Student: The target is RacD2, with this sequence: MKTIGLIGGMSWESTLNYYRAINEGVKNALGGLHSAKIVLYSVDFEPIEKLQQAGDWDGTARILSEAAKNVESAGADFLLICTNTMHKVAPEIQGAIQIPLLHIADATAETLAGEQIKTVGLLGTSFTMEQDFYRGRLRDTHGLNVLVPNDNDRKIVHDTIYQELCLGKIRSDSKAAFLRIIGSLADQGAEAVILGCTEIGMLVNQSDTRVRLFDTTTVHAEKAVEYATGKPMP

The starting minibinder is: KKYRNSYFHRADDGMLFFLLIDFFEDGKAKIVKVRAGNGEPVEILEQGEDSAIVRYKDSEYTIRFEVKSDYYLKKLEITKN

Predicted complex (target, then binder):
């Protein structure tokens, strides 16, 4: 079993979901009392969040590259970044280490290919929905047709994540807006919708819609387990 | 090299590969390392500007790609020969 490297703390709550999903996945794959071999470096989120808001991506890359070096030195065989947004600086992080980085977009594309899904909707922060590090990688490297909401609906999704969900606020009008947006993506041909931010799962879940939902954290963790154990997830 | 990227990608027969790729300032890319999904090494037999032939155990695979930008591959495909 390979040792899984994690850079977490963005947020620590999201990182708990990775830790749980990975350990449960290893137990399901190997049985008994099996658990994952994990090296976790949990950063302080405040400096990262401030750099994100300032658009100082080089600053975030420096902090996360140092974390990656520590994870590698501790014996990790491969690395995950426990957030979608920070994959924007994945090339810089990968440049600092020799172990492979399991990119969240690659994990997502592989999962969708296994389900024969070729057209998919994408919800997340504006960084996730609009920039090439995730949407472009799915489209250009993996050949997926990736649909995002229109400008107004992308703003609704982005603002709800930052102004409500990240603060723990669950509003019924925001849920209704998300379900409308998911339905609109399906009407445009989306066979499923990617939830590119773990916090979206606090607002909407699979029982709220007939549209198939893929949570990026779950997908990412499941592929990490598959790589670490050499066994496909049940 | 300017940047390094890694790709997690399945071949047409279901075999999973990790690709470690260097991107250069001249816009070219080079596959540096290939691993099978179980982590075993994969031998790079030949490497062209936009393709490579690799061997895993008794099987050969052709990797085809286009460089989209300095940091990304486009149309990444892996086919069993």
């Amino acid at each position: 079993m390979k040792t899984i490297g994690l850079i977490g703390g963005m947020s620590w709550e999201s990182t708990l979901n990775y830790y749980r999903a990975i350990n449960e996945g290893v137990k399901n794959a190997l049985g008994g009392l099996h658990s994952a071999k994990i090296v976790l470096y949990s950063v302080d989120f405040e400096p990262i969040e401030k750099l994100q808001q300032a658009g100082d991506w080089d600053g975030t890359a420096r902090i996360l590259s140092e974390a990656a070096k520590n994870v590698e030195s501790a014996g990790a065989d491969f690395l995950l970044i426990c957030t979608n947004t920070m994959h924007k600086v994945a090339p810089e992080i990968q440049g600092a280490i020799q172990i492979p980085l399991l990119h969240i977009a690659d994990a997502t594309a592989e999962t969708l290919a296994g389900e024969q899904i070729k057209t998919v909707g994408l919800l997340g922060t504006s960084f996730t929905m609009e920039q090439d590090f995730y949407r472009g990688r799915l489209r250009d490297t993996h050949g997926l047709n990736v649909l995002v909401p229109n400008d107004n609906d992308r703003k609704i999704v982005h603002d709800t994540i930052y102004q409500e969900l990240c603060l723990g606020k669950i509003r019924s009008d925001s849920k209704a807006a998300f379900l409308r947006i998911i339905g609109s993506l399906a009407d445009q041909g989306a066979e499923a919708v990617i939830l590119g931010c773990t916090e979206i799962g606090m607002l909407v879940n699979q029982s709220d819609t007939r549209v198939r939902l893929f949570d990026t954290t779950t997908v990412h963790a499941e592929k990490a387990v598959e790589y670490a154990t050499g066994k496909p997830m049940p | 090299k300017k940047y390094r990227n890694s790709y997690f990608h399945r071949a047409d027969d279901g075999m999973l590969f990790f690709l470690l790729i260097d991107f250069f300032e001249d816009g070219k890319a080079k596959i540096v390392k290939v691993r099978a999904g179980n982590g075993e090494p994969v031998e790079i037999l030949e490497q062209g500007e936009d393709s490579a032939i690799v061997r895993y155990k008794d099987s050969e695979y052709t990797i085809r790609f286009e460089v989209k930008s300095d940091y990304y591959l486009k149309k990444l495909e892996i086919t069993k020969n």

Tutor: All structures and binding effects here are computed predictions, not experimental findings.

Student: The binder's R4 contacts target Q94 and Q98, F18 rests on target P100, and L76 on target T141. What's the likely effect of R4Y/F18W/L76Y?

Tutor: Likely a loss in binding, with no reliable docked arrangement. Three larger aromatic groups may be hard to fit, and tyrosine lacks arginine's reach, but no single substitution can be blamed.

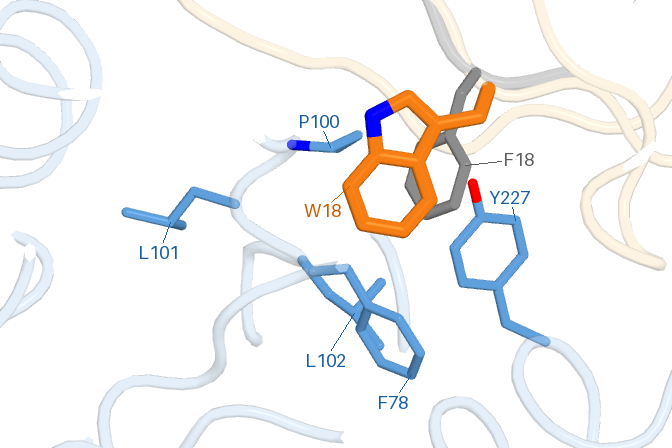
F18W near target P100, L102 and Y227, with the old side chain gray, the new one orange and target residues blue. In every panel, a dashed line is a polar contact in that particular model; the description keeps to bonds found in a majority of the models.

Student: K68 forms a salt bridge with target D140, while K74 only grazes D140 and T141. Does K68G/K74I make the association less stable?

Tutor: No, predicted stability is about the same. G68 loses contact and I74 stays marginal, but the binder's Y72 now hydrogen-bonds to D140, perhaps compensating. The starting sequence remains the working design.

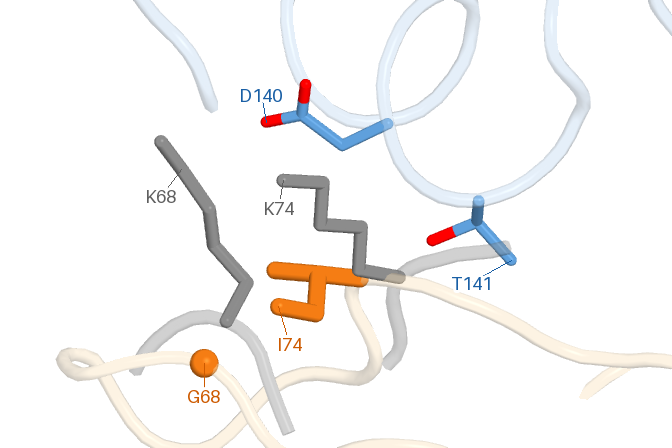
K68G/K74I beside target D140 and T141.

Student: Y3 lies against target P91 and E92. How does Y3L bind compared with the working design?

Tutor: It is predicted to bind about equally, so it isn't kept. Leucine gives up E92 but still covers P91, suggesting that a nonpolar contact with proline suffices here.

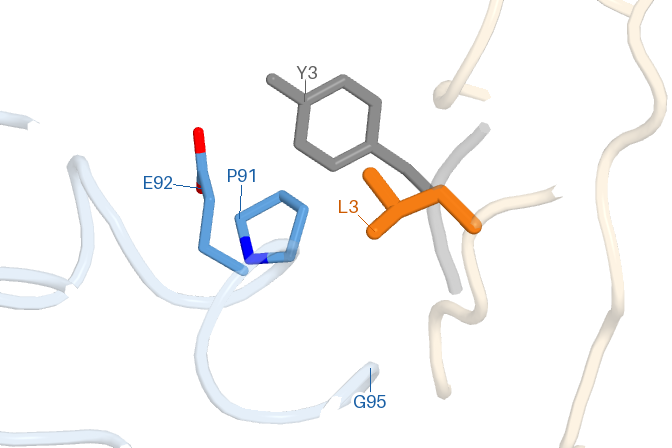
Y3L with target P91, E92 and G95.

Student: F8 packs against target L102, and its backbone hydrogen-bonds to target D106. A36 just brushes target Y227. What happens to affinity with F8G/A36D?

Tutor: Predicted affinity falls, and the binder's placement becomes uncertain. Glycine removes a hydrophobic ring and tends to loosen a strand, which could explain it, though the added aspartate may contribute.

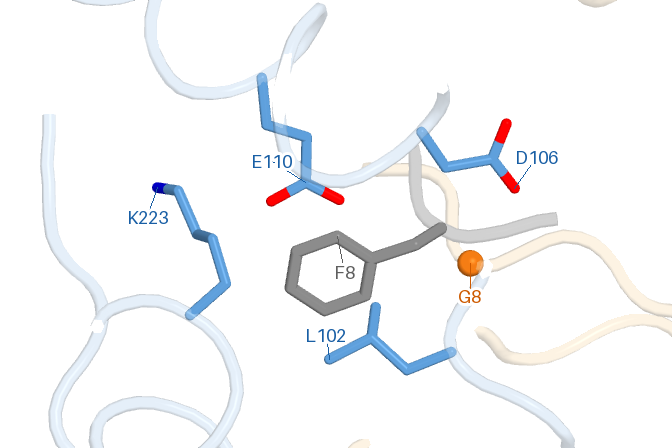
F8G near target L102, D106 and E110.

Student: N5 hydrogen-bonds to target R137. Does N5F improve or worsen binding?

Tutor: It worsens predicted binding, leaving no convincing complex. Phenylalanine's side chain cannot make that bond, and its bulk may crowd a spot suited to something small and polar.

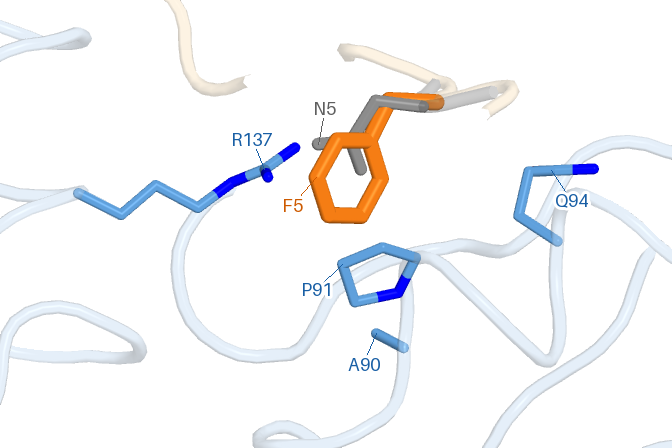
N5F among target P91, Q94 and R137.

Student: S6 hydrogen-bonds to target Q94 and the backbone of target L101. F18 sits on P100, and R35 skims Y227. Does S6M/F18Y/R35I reduce the binder's hold?

Tutor: Yes, the modelled hold is reduced, and no dependable binding position emerges. Replacing serine's compact hydroxyl with a long nonpolar chain is a plausible cause, but the other substitutions could matter too.

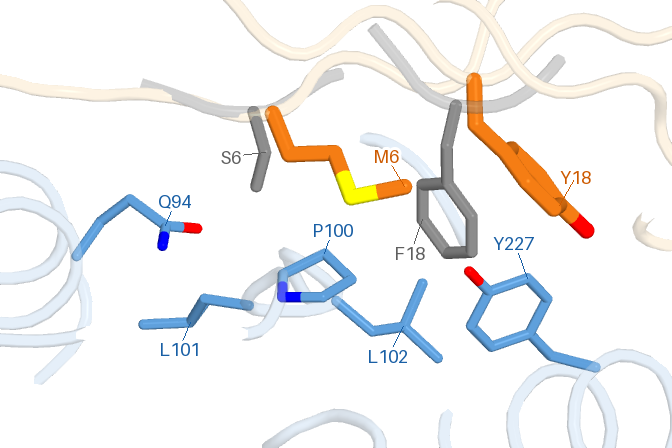
S6M/F18Y near target Q94, P100 and L101.

Student: Y71, in a binder loop, has no lasting target contact. What should I expect from Y71R?

Tutor: Likely a large gain in binding, and it becomes the working design. R71 packs against target P91 and forms a salt bridge with target E92. Arginine seems well matched, offering a hydrocarbon stem for the proline and a positive tip for the glutamate. Elsewhere, the binder's H9 and L16 pick up target H142 and E110, although some other contacts fade.

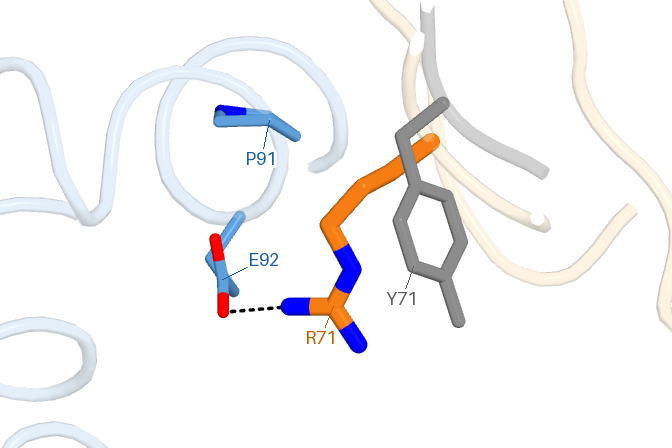
Y71R beside target P91 and E92.

Student: L16 now touches target E110 and M233. Does L16T destabilize the association?

Tutor: No, computed stability is about the same, and leucine stays. Threonine keeps E110 but loses M233, so that extra contact appears dispensable.

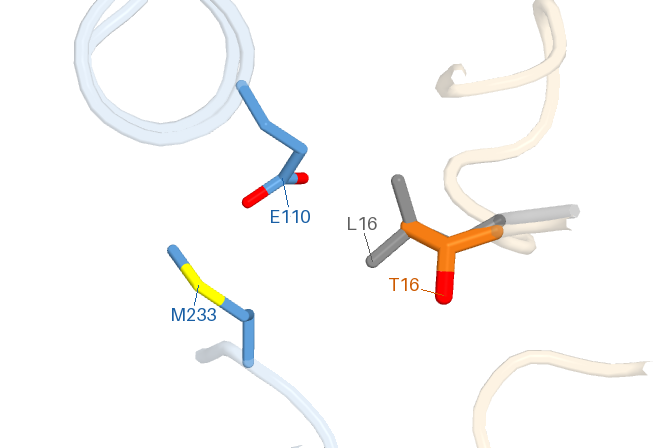
L16T with target E110 and M233.

Student: D22 makes no persistent contact with the target. Describe how D22T binds relative to the working design.

Tutor: It is predicted to bind more weakly. T22 doesn't engage the target either, and the binder's R4 even gains a contact with target G95. The contacts don't explain this loss.

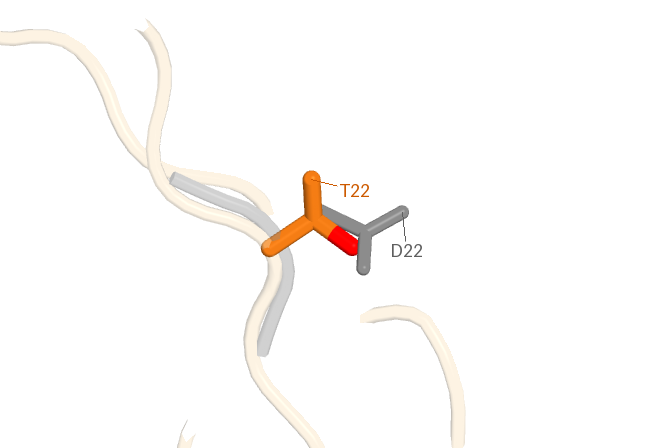
D22T, with no target residue close enough to be drawn.

Student: H9 leans on target H142, and L16 on E110 and M233. What happens to affinity with H9F/L16T?

Tutor: Predicted affinity holds steady, so neither is adopted. F9 covers target T141 as well as H142, while T16 again retains only E110. Since L16T alone looks neutral, phenylalanine seems to fit without adding much.

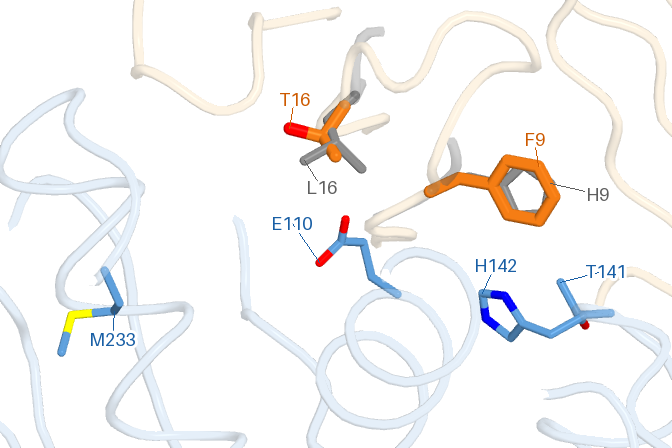
H9F/L16T near target E110, T141, H142 and M233.

Student: K1 has no regular target partner, R10 forms a salt bridge with target E110, and R71 pairs with target E92. Is K1R/R10E/R71N better or worse for binding?

Tutor: Much worse in the prediction, which finds no trustworthy pose. Both salt bridges lose their positive partner, and the new glutamate would probably repel E110. Their separate costs are unknown.

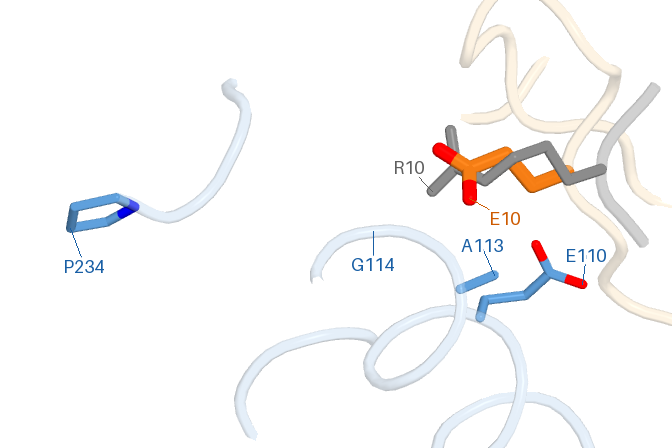
R10E near target E110, A113 and G114.

Student: F8 now contacts target L102, D106 and E110, with H9 on H142 and L16 on E110 and M233. Does F8Y/H9D/L16Y weaken the hold?

Tutor: Yes, the expected hold is greatly reduced. Y8 loses E110 but keeps its other partners, D9 still meets H142, and Y16 trades M233 for a hydrogen bond to E110. With so much retained, the cause is unclear. Bringing a hydroxyl toward L102, or a negative charge toward this acidic stretch, may be costly.

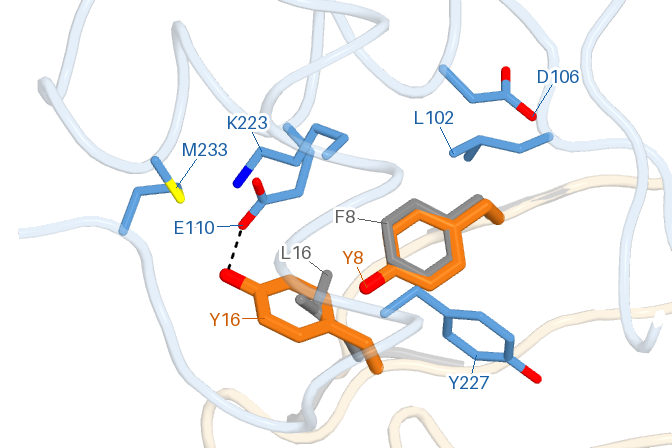
F8Y/L16Y near target L102, D106, E110 and M233.

Student: H9 touches H142, and F18 spreads over target P100, L101, L102 and Y227. What's the likely effect of H9F/F18I?

Tutor: Likely a gain in binding, and both enter the working design. F9 spans T141 and H142, I18 keeps P100 and Y227, and the binder's S6 and F8 now reach P100. The hydrophobic patch may be repacking favorably. H9F looks neutral alongside L16T, which points toward F18I or the combination, but F18I is not tested alone.

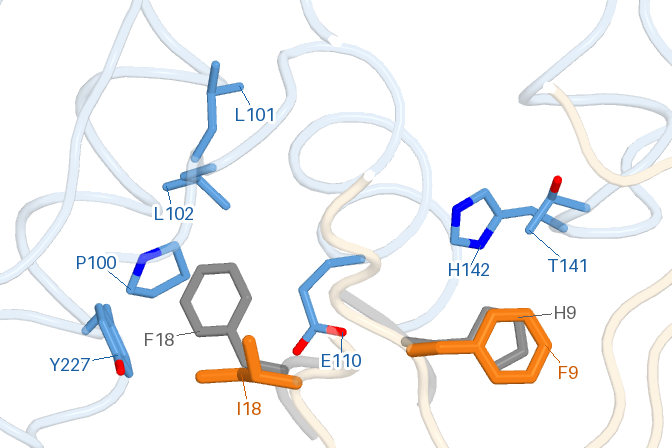
H9F/F18I near target P100, T141, H142 and Y227.

Student: I18 rests on P100 and Y227. Does I18W make the association less stable?

Tutor: No, modelled stability is about the same, and isoleucine stays. Tryptophan retains only P100, while target Q98 exchanges its hydrogen bond with binder R4 for one with binder K33. Position 18 apparently accepts very different hydrophobic sizes, so smaller isn't simply better.

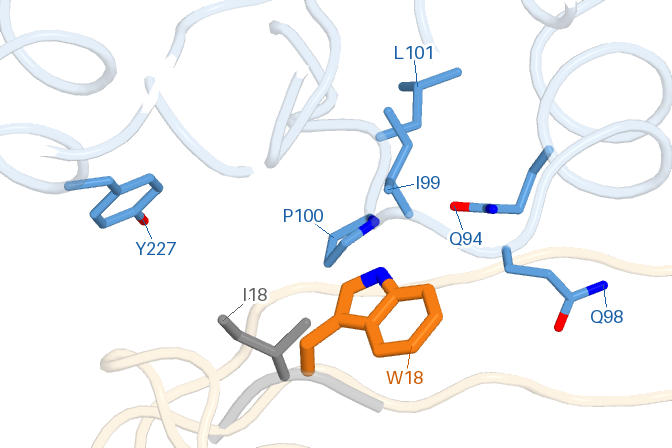
I18W near target Q98, P100 and Y227.

Student: R4 contacts target Q94 and hydrogen-bonds to Q98, R35 grazes Q98 and P100, and Y72 lies on target D132. How does R4Y/R35Y/Y72V compare with the working design?

Tutor: It is predicted to bind far more weakly. Y4 keeps Q94 but loses the Q98 bond, Y35 has no stable contact, and V72 leaves D132. The binder's Y3 also slips off target P91 and E92. New contacts with target D140 and T141 apparently cannot offset these losses.

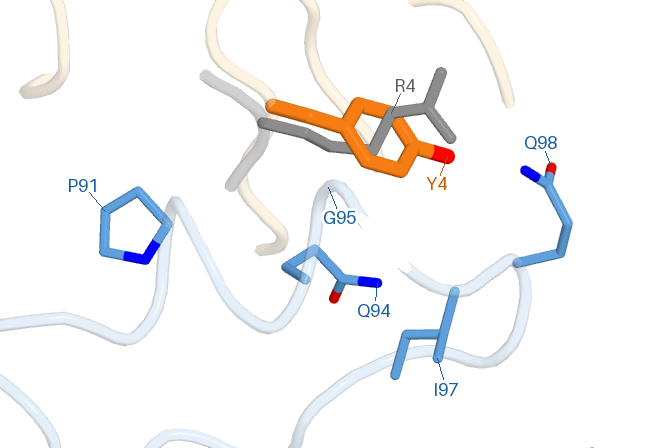
R4Y near target Q94, G95 and Q98.

Student: S6 hydrogen-bonds to Q94 and the L101 backbone, L20 rests on P100, and N38 is just within reach of target K2. What does S6Y/L20R/N38D do to affinity?

Tutor: Computed affinity falls. Y6 bonds to the Q98 backbone in place of serine's partners, R20 leaves P100, and D38 makes no steady contact. Both mutants that enlarge S6 fare worse, which suggests a preference for serine, though each carries other substitutions.

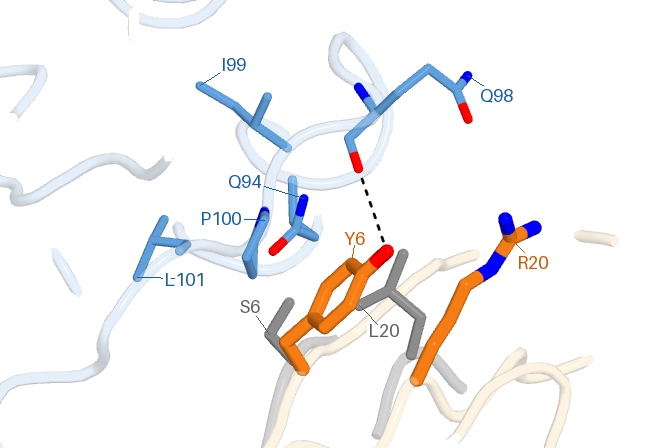
S6Y/L20R near target Q94, Q98, P100 and L101.

Student: K33 and G48 lack steady target contacts, and K75 only brushes target D140. Does K33R/G48T/K75M improve or worsen binding?

Tutor: It improves predicted binding, and all three join the working design. R33 hydrogen-bonds to the backbone of target Q98, a role that suits arginine's long reach. T48 stays off the target and M75 remains marginal. The new bond is the visible candidate, but the others could help through the binder's fold.

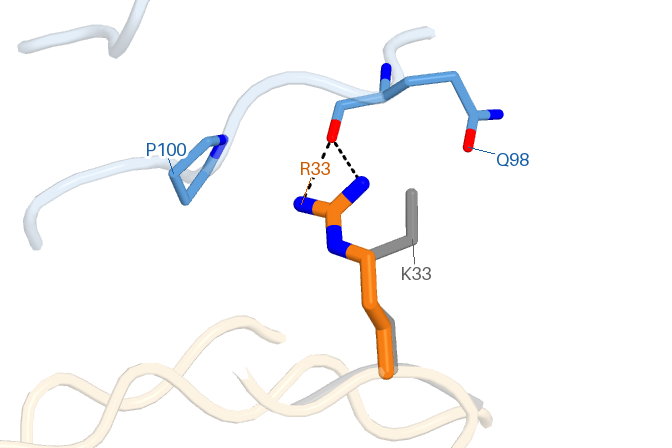
K33R with target Q98 and P100.

Student: R4 lies against Q94, K68 forms salt bridges with target D132 and D140, and Y72 covers target D132 and F133. Does R4Y/K68R/Y72T reduce the hold?

Tutor: Yes, the predicted hold drops sharply, with no credible docking. K68R preserves the charge, so losing arginine at 4 or the ring at 72 seems more suspect. Every mutant containing R4Y does worse, but none isolates it.

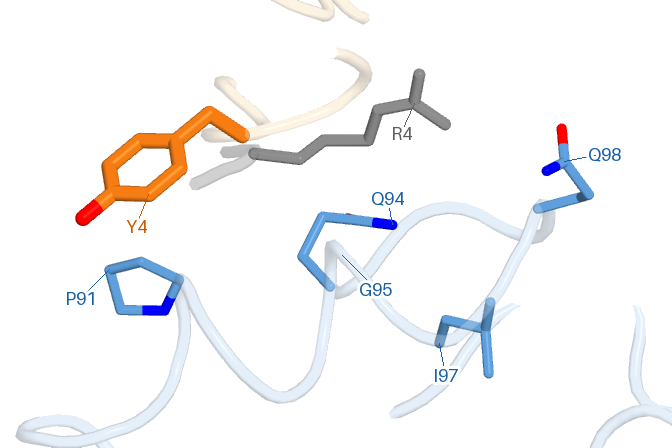
R4Y among target P91, Q94 and Q98.

Student: Which design is best overall?

Tutor: The one carrying H9F/F18I/K33R/G48T/Y71R/K75M, which has a confidently modelled interface and is predicted to bind far better than the start.

Its sequence is: KKYRNSYFFRADDGMLFILLIDFFEDGKAKIVRVRAGNGEPVEILEQTEDSAIVRYKDSEYTIRFEVKSDRYLKMLEITKN

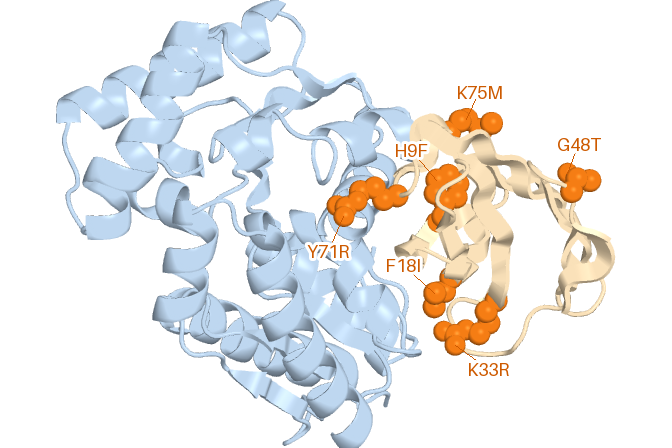
The whole final complex, with the target pale blue, the binder pale orange and side chains that differ from the start as orange spheres.

Student: What does this target want from a binder?

Tutor: The predictions favor an interface carried by the binder's first strand, positions 3 to 10. It needs small polar residues at 5 and 6, with S6 bonding to target Q94 and L101. F8 and a hydrophobic residue at 18 cover the target's P100, L102 and Y227 patch, while Y7 and F9 lie along target T141.

Around that strand, they favor arginines: R10 facing target E110, R33 reaching the target's Q98 backbone and, most clearly, R71 meeting target P91 and E92. Positions 3, 16 and 18 allow some variety.

They disfavor phenylalanine at 5 and, for unclear reasons, threonine at 22. On weaker evidence from combined substitutions, they also argue against bulk at 6, glycine or tyrosine at 8, acidic residues at 9 or 10, tyrosine at 4, and removing the ring at 72.